The target was DNA sulfur modification protein DndE.

Target sequence: MTLNKLHNTTIVSTELTHSRIKKLATKIGVSEDIISRLALGISIREGPVSDEWVPTKFNDEIIPESINSGKSLKGKTLFKNELALWMVLLSNKEGKMDSIEAARRKFILHWERGVEIITKEDNGEDWINLIASLYSPQDSQ

Starting minibinder: MSLFDEFDFSGFDDEDVLIIRQFYLIFSKYKKKGGKKLTPERRASFESRLKDMPPDLASIIRQILKKAS

This is the structural model for those sequences.
């Protein structure tokens, strides 16, 4: 598998995920690629993602009218110099990828699921509480 | 930055190291952009949550907060 192909590809999200990323980046004051890499790591840590997974819009969630497309993100921007590591992490959770396109589809699913996880855990508090929520051994309420 | 050269990540999965790196970047930019200061109340609240984490992870997060403050 030629890793350079993933650097040169573009991944595209849903409009819902685009809206979520933009809101998170604005609220925290960091670039959208930092949000995206965090989301990717969180989702892969969670485990495999179903090929049928789709984002679920929450109550009172509004997609601004200015957002009329998914977010486009180049592999070079997302993976930087760590693409080989991201491929190992993905394969450890998902099994061997049969093609670059299969890996690309799984990265998109993890990207969107990770953004949803962050959005769900964002309760208006500081990012300090987000990391606590991700790593706290929380049982059912 | 030398964050990962200064911290001992022995025993951590690579996914966790990548996630922790992004949080460090977030905290660093948070200070630079004049974000909310880490008040004693916010620190105390966060410490309450840290008690439920694995101890070696909590230790690294505390060190990140020290460097970011």
């Amino acid at each position: 598998m030629t890793l350079n192909k993933l650097h040169n590809t573009t991944i595209v999200s849903t409009e819902l995920t685009h809206s979520r990323i933009k809101k998170l980046a604005t609220k925290i004051g960091v670039s959208e690629d930092i949000i995206s890499r965090l989301a990717l790591g969180i989702s892969i840590r969670e485990g495999p993602v179903s090929d049928e997974w789709v984002p679920t819009k929450f109550n009172d969630e509004i997609i601004p009218e200015s957002i009329n497309s998914g977010k486009s993100l180049k592999g070079k921007t997302l993976f930087k110099n760590e693409l080989a590591l991201w491929m190992v992490l993905l394969s450890n959770k998902e099994g061997k990828m049969d093609s670059i396109e299969a890996a690309r589809r799984k990265f998109i699913l993890h990207w969107e699921r990770g953004v949803e996880i962050i959005t769900k855990e964002d309760n208006g508090e500081d990012w300090i509480n987000l990391i606590a929520s991700l790593y706290s051994p929380q049982d059912s309420q | 930055m030398s964050l990962f050269d200064e911290f001992d990540f022995s025993g951590f999965d690579d996914e966790d190291v990548l996630i922790i790196r992004q949080f460090y970047l977030i905290f660093s930019k948070y200070k630079k952009k004049g974000g909310k200061k880490l008040t004693p109340e916010r620190r105390a609240s966060f410490e309450s949550r840290l008690k439920d984490m694995p101890p070696d992870l909590a230790s690294i997060i505390r060190q990140i907060l020290k460097k970011a403050s």

All structures here were computed, and each mutation's effect on binding was judged in silico from a model's score for the interface, with nothing measured.

## Step 1: Leu18, Ser45, Met53 and Leu57

The binder received alanine in place of Leu18, isoleucine in place of Ser45, phenylalanine in place of Met53 and valine in place of Leu57. It outperformed the start in silico by a wide margin and became the best design so far.

In the first helix, Ala18 kept the target's Trp86 but gave up its Leu85 and Leu89. In the second, Ile45 reached the target's Ile128, plausibly adding hydrophobic burial that serine could not. Phe53, in a loop, added the target's Ser136 to methionine's contacts with Ala132 and Tyr135, and Val57, in the third helix, stayed against Tyr135. No single mutation could be credited.

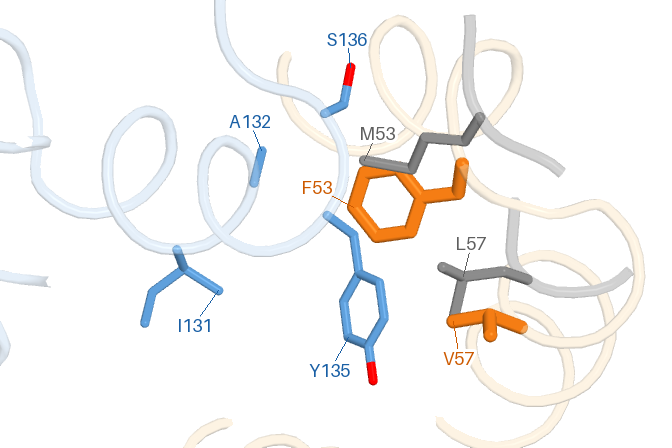
Phenylalanine in place of Met53 and valine in place of Leu57 near the target's Ala132, Tyr135 and Ser136, with old side chains gray, new ones orange and target residues blue. Each close-up shows one of several predicted models, with close polar atoms joined by dashes; the discussion ignores those that don't recur across predictions.

## Step 2: Tyr30 and Phe53

With lysine in place of Tyr30 and histidine in place of Phe53, the binder was far inferior by the score, and both mutations were dropped.

Lys30 preserved tyrosine's contact with the target's Trp127 and its hydrogen bond to the Ile28 backbone. His53 hydrogen-bonded to the target's Ser136 but left Ala132, while the binder's Asp16 lost the target's Tyr135. A polar ring may have suited this largely nonpolar patch poorly.

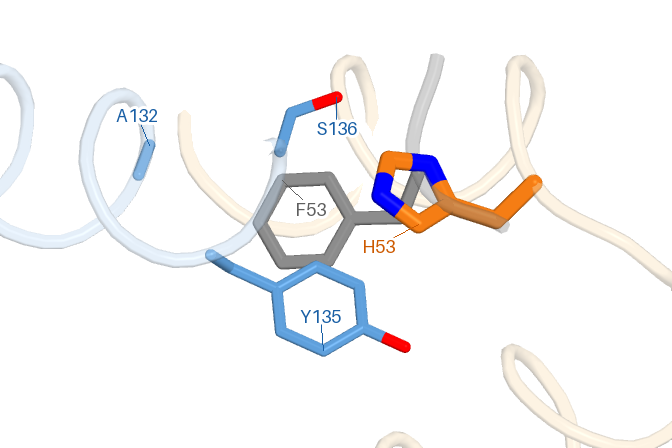
Histidine in place of Phe53, beside the target's Ala132, Tyr135 and Ser136.

## Step 3: Leu3 and Tyr30

Tyrosine in place of Leu3 and asparagine in place of Tyr30 gave a design that outperformed the best so far in silico, and both were carried forward.

Position 3 had no consistent contact with the target before or after, and Asn30 gave up the loop's contacts with the target's Ile28 and Trp127. Those contacts were apparently dispensable, but the interface did not explain the gain.

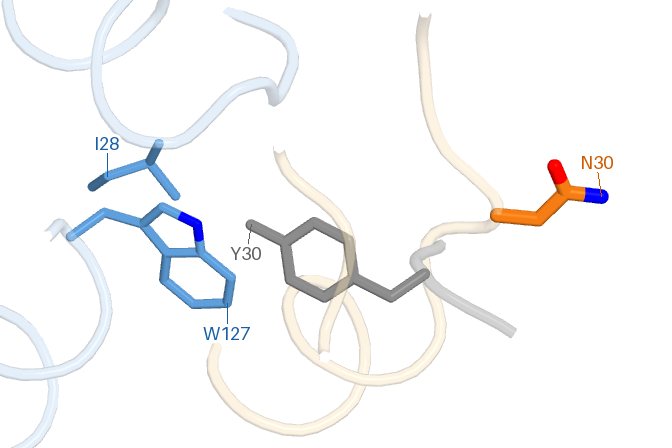
Asparagine in place of Tyr30, with the target's Ile28 and Trp127.

## Step 4: Ile19 and Phe23

Leucine in place of Ile19, together with asparagine in place of Phe23, underperformed heavily in silico and was rejected.

The variant could not be placed reliably on the target. In the first helix, Ile19 had rested against the target's Gly41, Ile42, Arg45 and Tyr135, and Phe23 against its Leu38, Ile131, Leu134 and Tyr135. Putting a small amide among these hydrophobic groups was the likelier cause, though leucine's different branching may also have mattered.

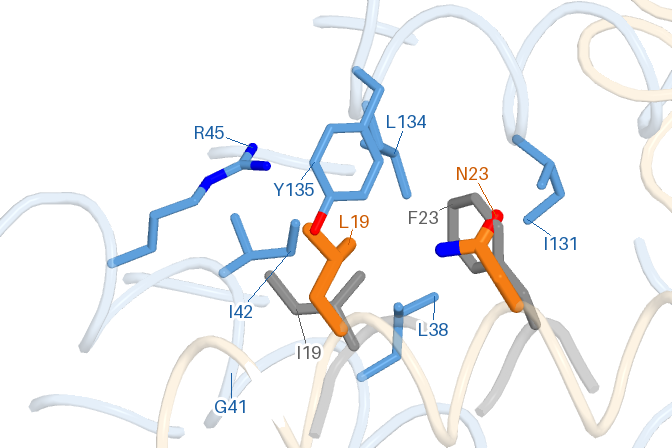
Leucine in place of Ile19 and asparagine in place of Phe23, overlaid on the earlier design's pose near the target's Leu38, Ile42, Ile131 and Tyr135.

## Step 5: Phe46 and Arg49

The second helix took histidine in place of Phe46 and asparagine in place of Arg49. By the score this pair was far inferior, and it was discarded.

No dependable binding mode emerged. Phe46 had covered the target's Ile128, Ile131 and Ala132, while Arg49 had touched Ala132 and hydrogen-bonded to the Ser136 backbone. A smaller, more polar ring probably covered that hydrophobic surface less well.

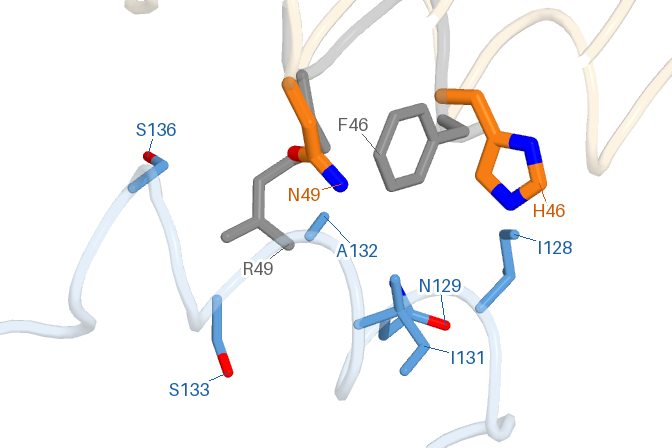
Histidine in place of Phe46 and asparagine in place of Arg49, overlaid on the earlier design's pose near the target's Ile128, Ile131, Ala132 and Ser136.

## Step 6: Lys37 and Lys67

Glycine in place of Lys37 and tyrosine in place of Lys67 left the score about level, so the best design so far stood.

Loop position 37 only grazed the target's Trp127 with either residue, and position 67, in the third helix, made no lasting contact. Neither lysine seemed to matter much to the interface.

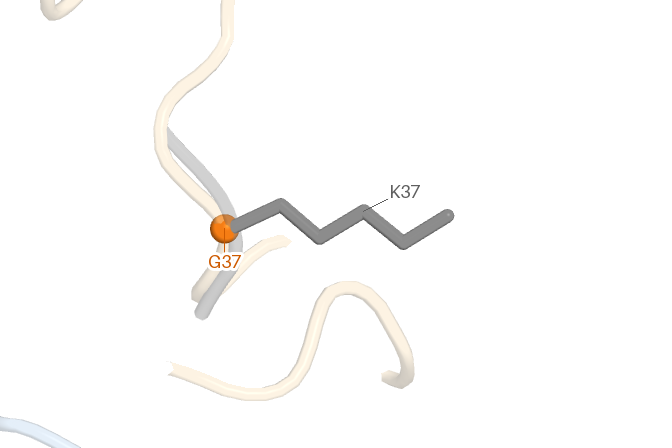
Glycine in place of Lys37, with no target residue near enough to draw.

## Step 7: Ala18 and Arg42

A variant with isoleucine in place of Ala18 and leucine in place of Arg42 underperformed in silico and was set aside.

Ile18 regained the target's Leu85 and Leu89. Leu42, in the second helix, still lay against the target's Asp126, Trp127 and Ile128, but could not form arginine's salt bridge to Asp126. Losing that charge pair may have been the cost, or position 18 may have preferred a small residue.

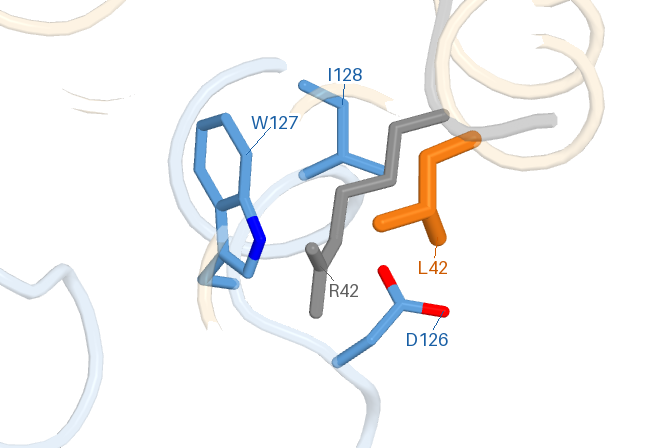
Leucine in place of Arg42, beside the target's Asp126, Trp127 and Ile128.

## Step 8: Ile26 and Leu38

Next came leucine in place of Ile26 and asparagine in place of Leu38. The result was far inferior by the score and was not kept.

Its position on the target was uncertain. Ile26, in the first helix, had nestled among the target's Ile28, Val30, Ile34 and Trp127, where an isomer of different shape might fit badly. The binder's Leu38 had only skimmed the target's Trp127 and Ile128, but may have supported its own loop.

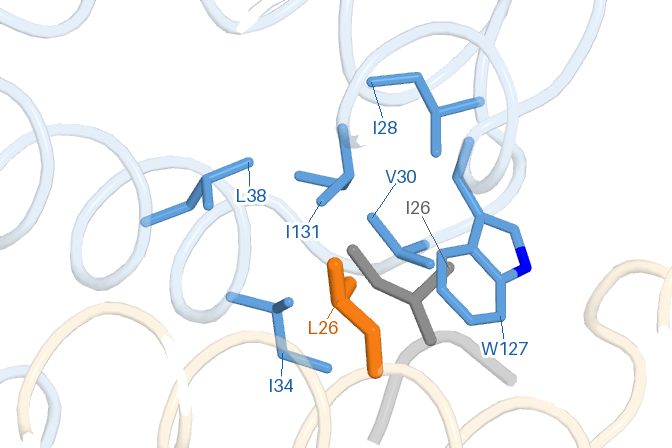
Leucine in place of Ile26, among the target's Ile28, Val30, Ile34 and Trp127.

## Step 9: Glu15, Asp16, Ala18 and Ile45

This step combined aspartate in place of Glu15, asparagine in place of Asp16, serine in place of Ala18 and glutamate in place of Ile45. The design underperformed severely in silico and was abandoned.

No trustworthy complex was predicted. Glu15 had stretched along the target's Ile44, Arg45 and Leu89 and formed a salt bridge with Lys93, while Asp16 had hydrogen-bonded to its Tyr135. Shortening one and neutralizing the other could have hurt, as could placing polar groups where Ala18 and Ile45 had met the target's Trp86 and Ile128.

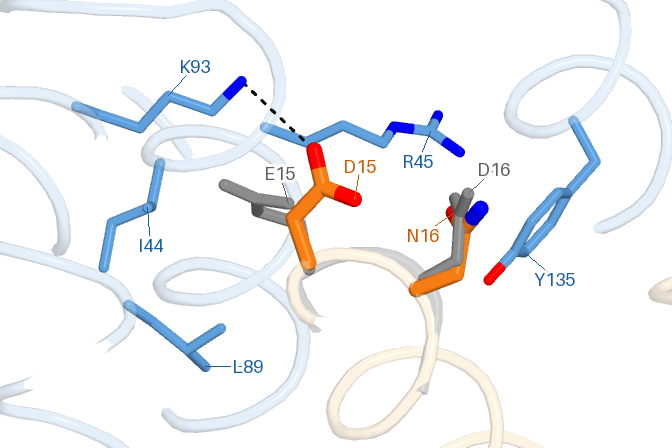
Aspartate in place of Glu15 and asparagine in place of Asp16, near the target's Arg45, Leu89, Lys93 and Tyr135.

## Step 10: Leu38 and Pro54

Lysine in place of Leu38 and arginine in place of Pro54 made the binder far inferior by the score, and neither was retained.

Lys38 made no regular contact with the target. Arg54 gained a backbone hydrogen bond with the target's Tyr135, which proline had only brushed, but brought a positive charge near its Arg45. Repulsion, or the loss of proline's stiffness in this loop, may have outweighed the new bond.

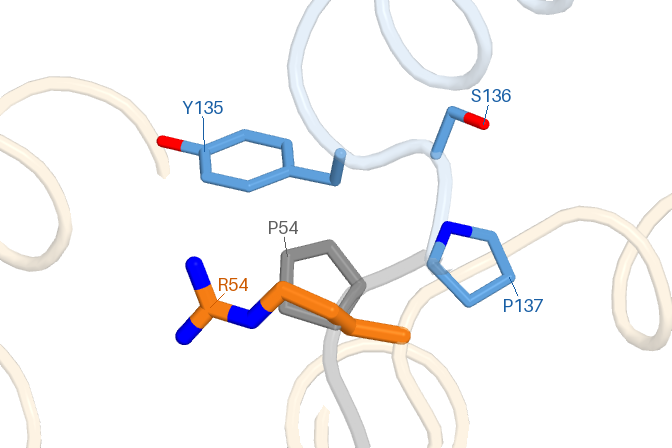
Arginine in place of Pro54, beside the target's Tyr135, Ser136 and Pro137.

## Step 11: Phe23, Phe27, Arg42 and Arg49

The mutations were leucine in place of Phe23, histidine in place of Phe27, lysine in place of Arg42 and isoleucine in place of Arg49. Together they underperformed by a large margin in silico and were dropped.

The variant could not be docked with any certainty. It lacked both Phe23, from the hydrophobic center of the interface, and Phe27, which had leaned on the target's Trp127. Losing these rings plausibly mattered, but their effect could not be separated from that of the two arginines.

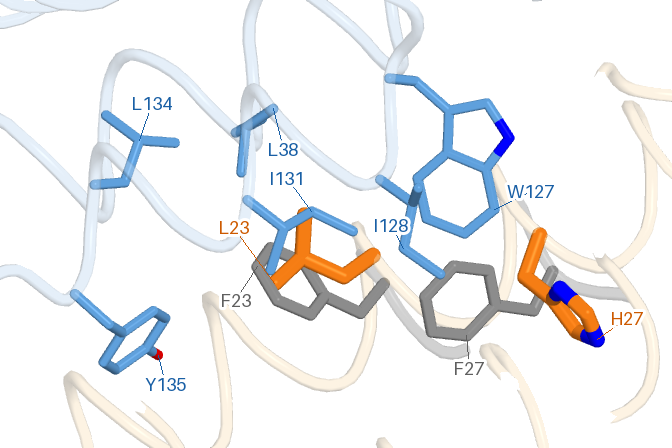
Leucine in place of Phe23 and histidine in place of Phe27, near the target's Leu38, Trp127, Ile131 and Leu134.

## Step 12: Asp52 and Pro54

With leucine in place of Asp52 and isoleucine in place of Pro54, the design was far inferior by the score and went no further.

Leu52 lost aspartate's faint contact with the target's Tyr135 and Ser136, whereas Ile54 settled against Tyr135. Elsewhere, the binder's Glu15 lost its salt bridge to the target's Lys93. Since isoleucine is uncharged, loop shape offered a better common explanation for steps 10 and 12 than repulsion did.

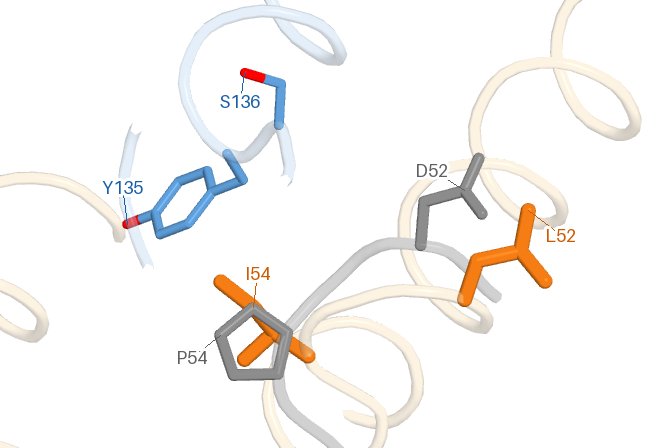
Leucine in place of Asp52 and isoleucine in place of Pro54, by the target's Tyr135 and Ser136.

## Step 13: Asp14, Leu25, Leu38 and Phe53

The binder was given lysine in place of Asp14, methionine in place of Leu25, isoleucine in place of Leu38 and valine in place of Phe53. It underperformed badly in silico, leaving the best design so far unchanged.

Lys14 and Met25 loosened contacts with the target's Leu89 and Ile34, respectively, although Ile38 sat more firmly on its Trp127. Val53 kept the target's Tyr135 but lost Ala132 and Ser136, probably because it was too short to span them.

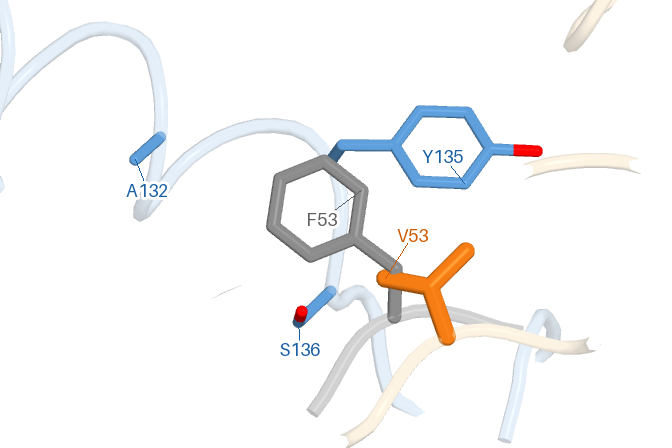
Valine in place of Phe53, with the target's Ala132, Tyr135 and Ser136.

## Step 14: Asp14, Glu15, Arg42 and Asp52

Asparagine in place of Asp14, aspartate in place of Glu15, glutamine in place of Arg42 and tyrosine in place of Asp52 proved far inferior by the score, and all were discarded.

Asn14 shifted from the target's Leu89 to Leu85, and Tyr52 reached its Pro137. Asp15 kept the salt bridge to the target's Lys93 but lost Ile44 and Leu89, suggesting that glutamate's length mattered alongside its charge. Gln42 retained only the target's Ile128, forfeiting the Asp126 salt bridge as leucine had in step 7.

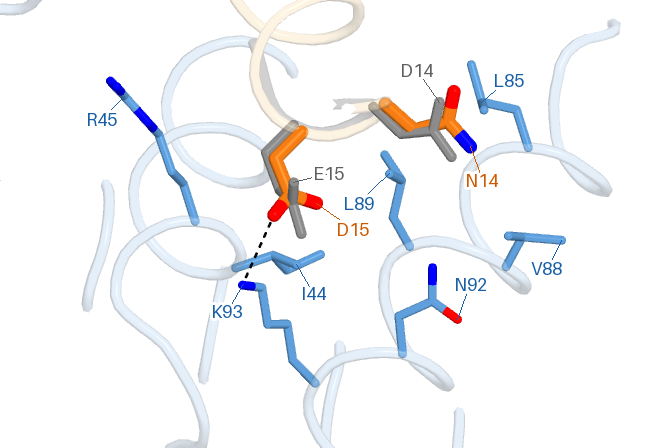
Aspartate in place of Glu15 and asparagine in place of Asp14, near the target's Ile44, Leu85, Leu89 and Lys93.

## Step 15: Lys37, Arg49, Phe53 and Val57

A design with glycine in place of Lys37, histidine in place of Arg49, methionine in place of Phe53 and isoleucine in place of Val57 roughly matched the best so far in silico, without replacing it.

Gly37 remained peripheral. His49 kept the target's Ala132 but not the hydrogen bond to Ser136. Met53 reproduced phenylalanine's contacts with the target's Ala132, Tyr135 and Ser136, and Ile57 stayed on Tyr135. Position 53 thus appeared to need hydrophobic reach rather than an aromatic ring, which cautioned against crediting Phe53 for step 1.

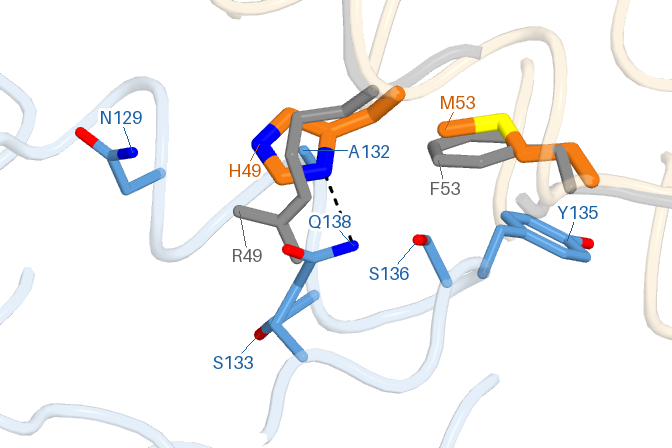
Histidine in place of Arg49 and methionine in place of Phe53, near the target's Ala132, Tyr135 and Ser136.

## Step 16: Asp14 and Arg49

Leucine in place of Asp14 and lysine in place of Arg49 were about neutral by the score and were not adopted.

Leu14 extended its contact from the target's Leu89 to Leu85 and Val88, with no evident net benefit. Lys49 stayed on the target's Ala132 without bonding to the Ser136 backbone. That hydrogen bond again looked optional, pointing toward Phe46 as the greater loss in step 5.

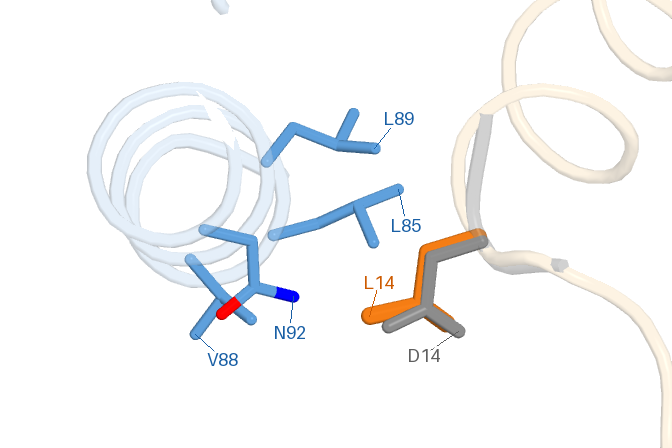
Leucine in place of Asp14, beside the target's Leu85, Val88 and Leu89.

## Step 17: Asp14, Glu15, Asp16 and Ile19

The first helix received isoleucine in place of Asp14, valine in place of Glu15, histidine in place of Asp16 and phenylalanine in place of Ile19. This variant greatly underperformed in silico and was rejected.

Ile14 made the same contacts as Leu14 had, and His16 kept the hydrogen bond to the target's Tyr135. Val15 touched only the target's Arg45, losing the Lys93 salt bridge. Phe19 reached the target's Leu38 while the binder's Phe23 lost both Leu38 and Leu134, so the larger ring may have crowded its neighbor.

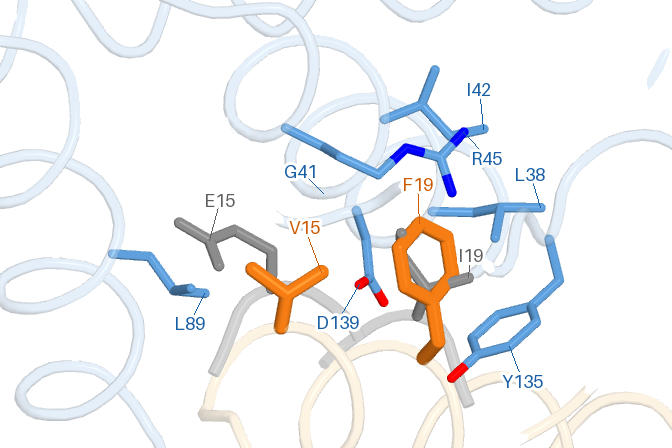
Phenylalanine in place of Ile19 and valine in place of Glu15, near the target's Leu38, Ile42, Arg45 and Leu89.

## Step 18: Phe27 and Phe53

Alanine in place of Phe27 and proline in place of Phe53 yielded a design far inferior by the score, and neither was kept.

Ala27 scarcely reached the target's Trp127, and Pro53 retained only a glancing contact with its Tyr135. The binder's Asp16 lost Tyr135 as well. Removing hydrophobic bulk at two separate patches was the probable cause.

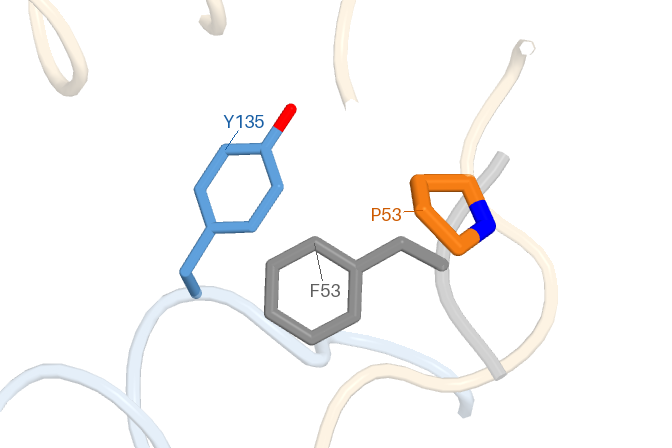
Proline in place of Phe53 near the target's Tyr135, with the old binder overlaid on the new pose.

## The resulting design

The best design overall came from step 3 and carried Tyr3, Ala18, Asn30, Ile45, Phe53 and Val57 from steps 1 and 3. It far outperformed the start in silico, and its interface was predicted with confidence.

Final sequence: MSYFDEFDFSGFDDEDVAIIRQFYLIFSKNKKKGGKKLTPERRAIFESRLKDFPPDVASIIRQILKKAS

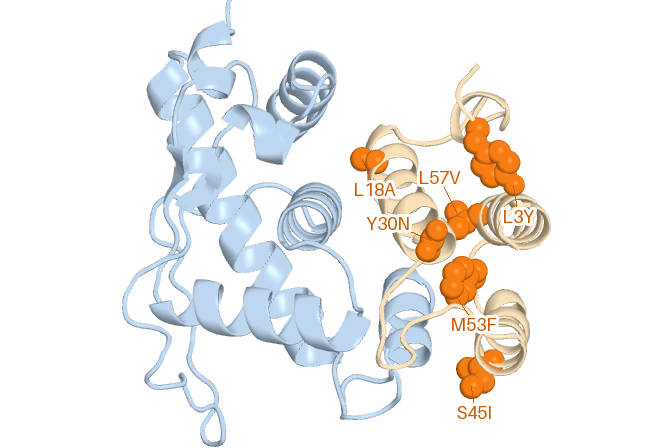
The final complex, with the target pale blue, the binder pale orange and side chains that differ from the start as orange spheres.

## What the target wants from a binder

The predictions favored a well-fitted hydrophobic face. On the binder's first helix, this meant isoleucine at 19 against the target's Gly41 and Ile42, phenylalanine at 23 against its Leu38, Ile131 and Leu134, and Ile26 and Phe27 around its Trp127. On the second, Ile45 and Phe46 covered the surface around the target's Ile128. Position 53 favored a long nonpolar side chain, phenylalanine or methionine, spanning the target's Ala132, Tyr135 and Ser136.

Around this face, the preferred designs paired the binder's Glu15 with the target's Lys93, Arg42 with Asp126, and Asp16 with Tyr135. Binder positions 37 and 67 appeared permissive, 14 accepted leucine, and 49 accepted histidine or lysine.

The predictions argued against polar or smaller residues in the hydrophobic face, reshaping Ile19 or Ile26, shortening Glu15, and replacing Leu38, Arg42 or Pro54. Mutations always came in groups, so each of these preferences remained an inference.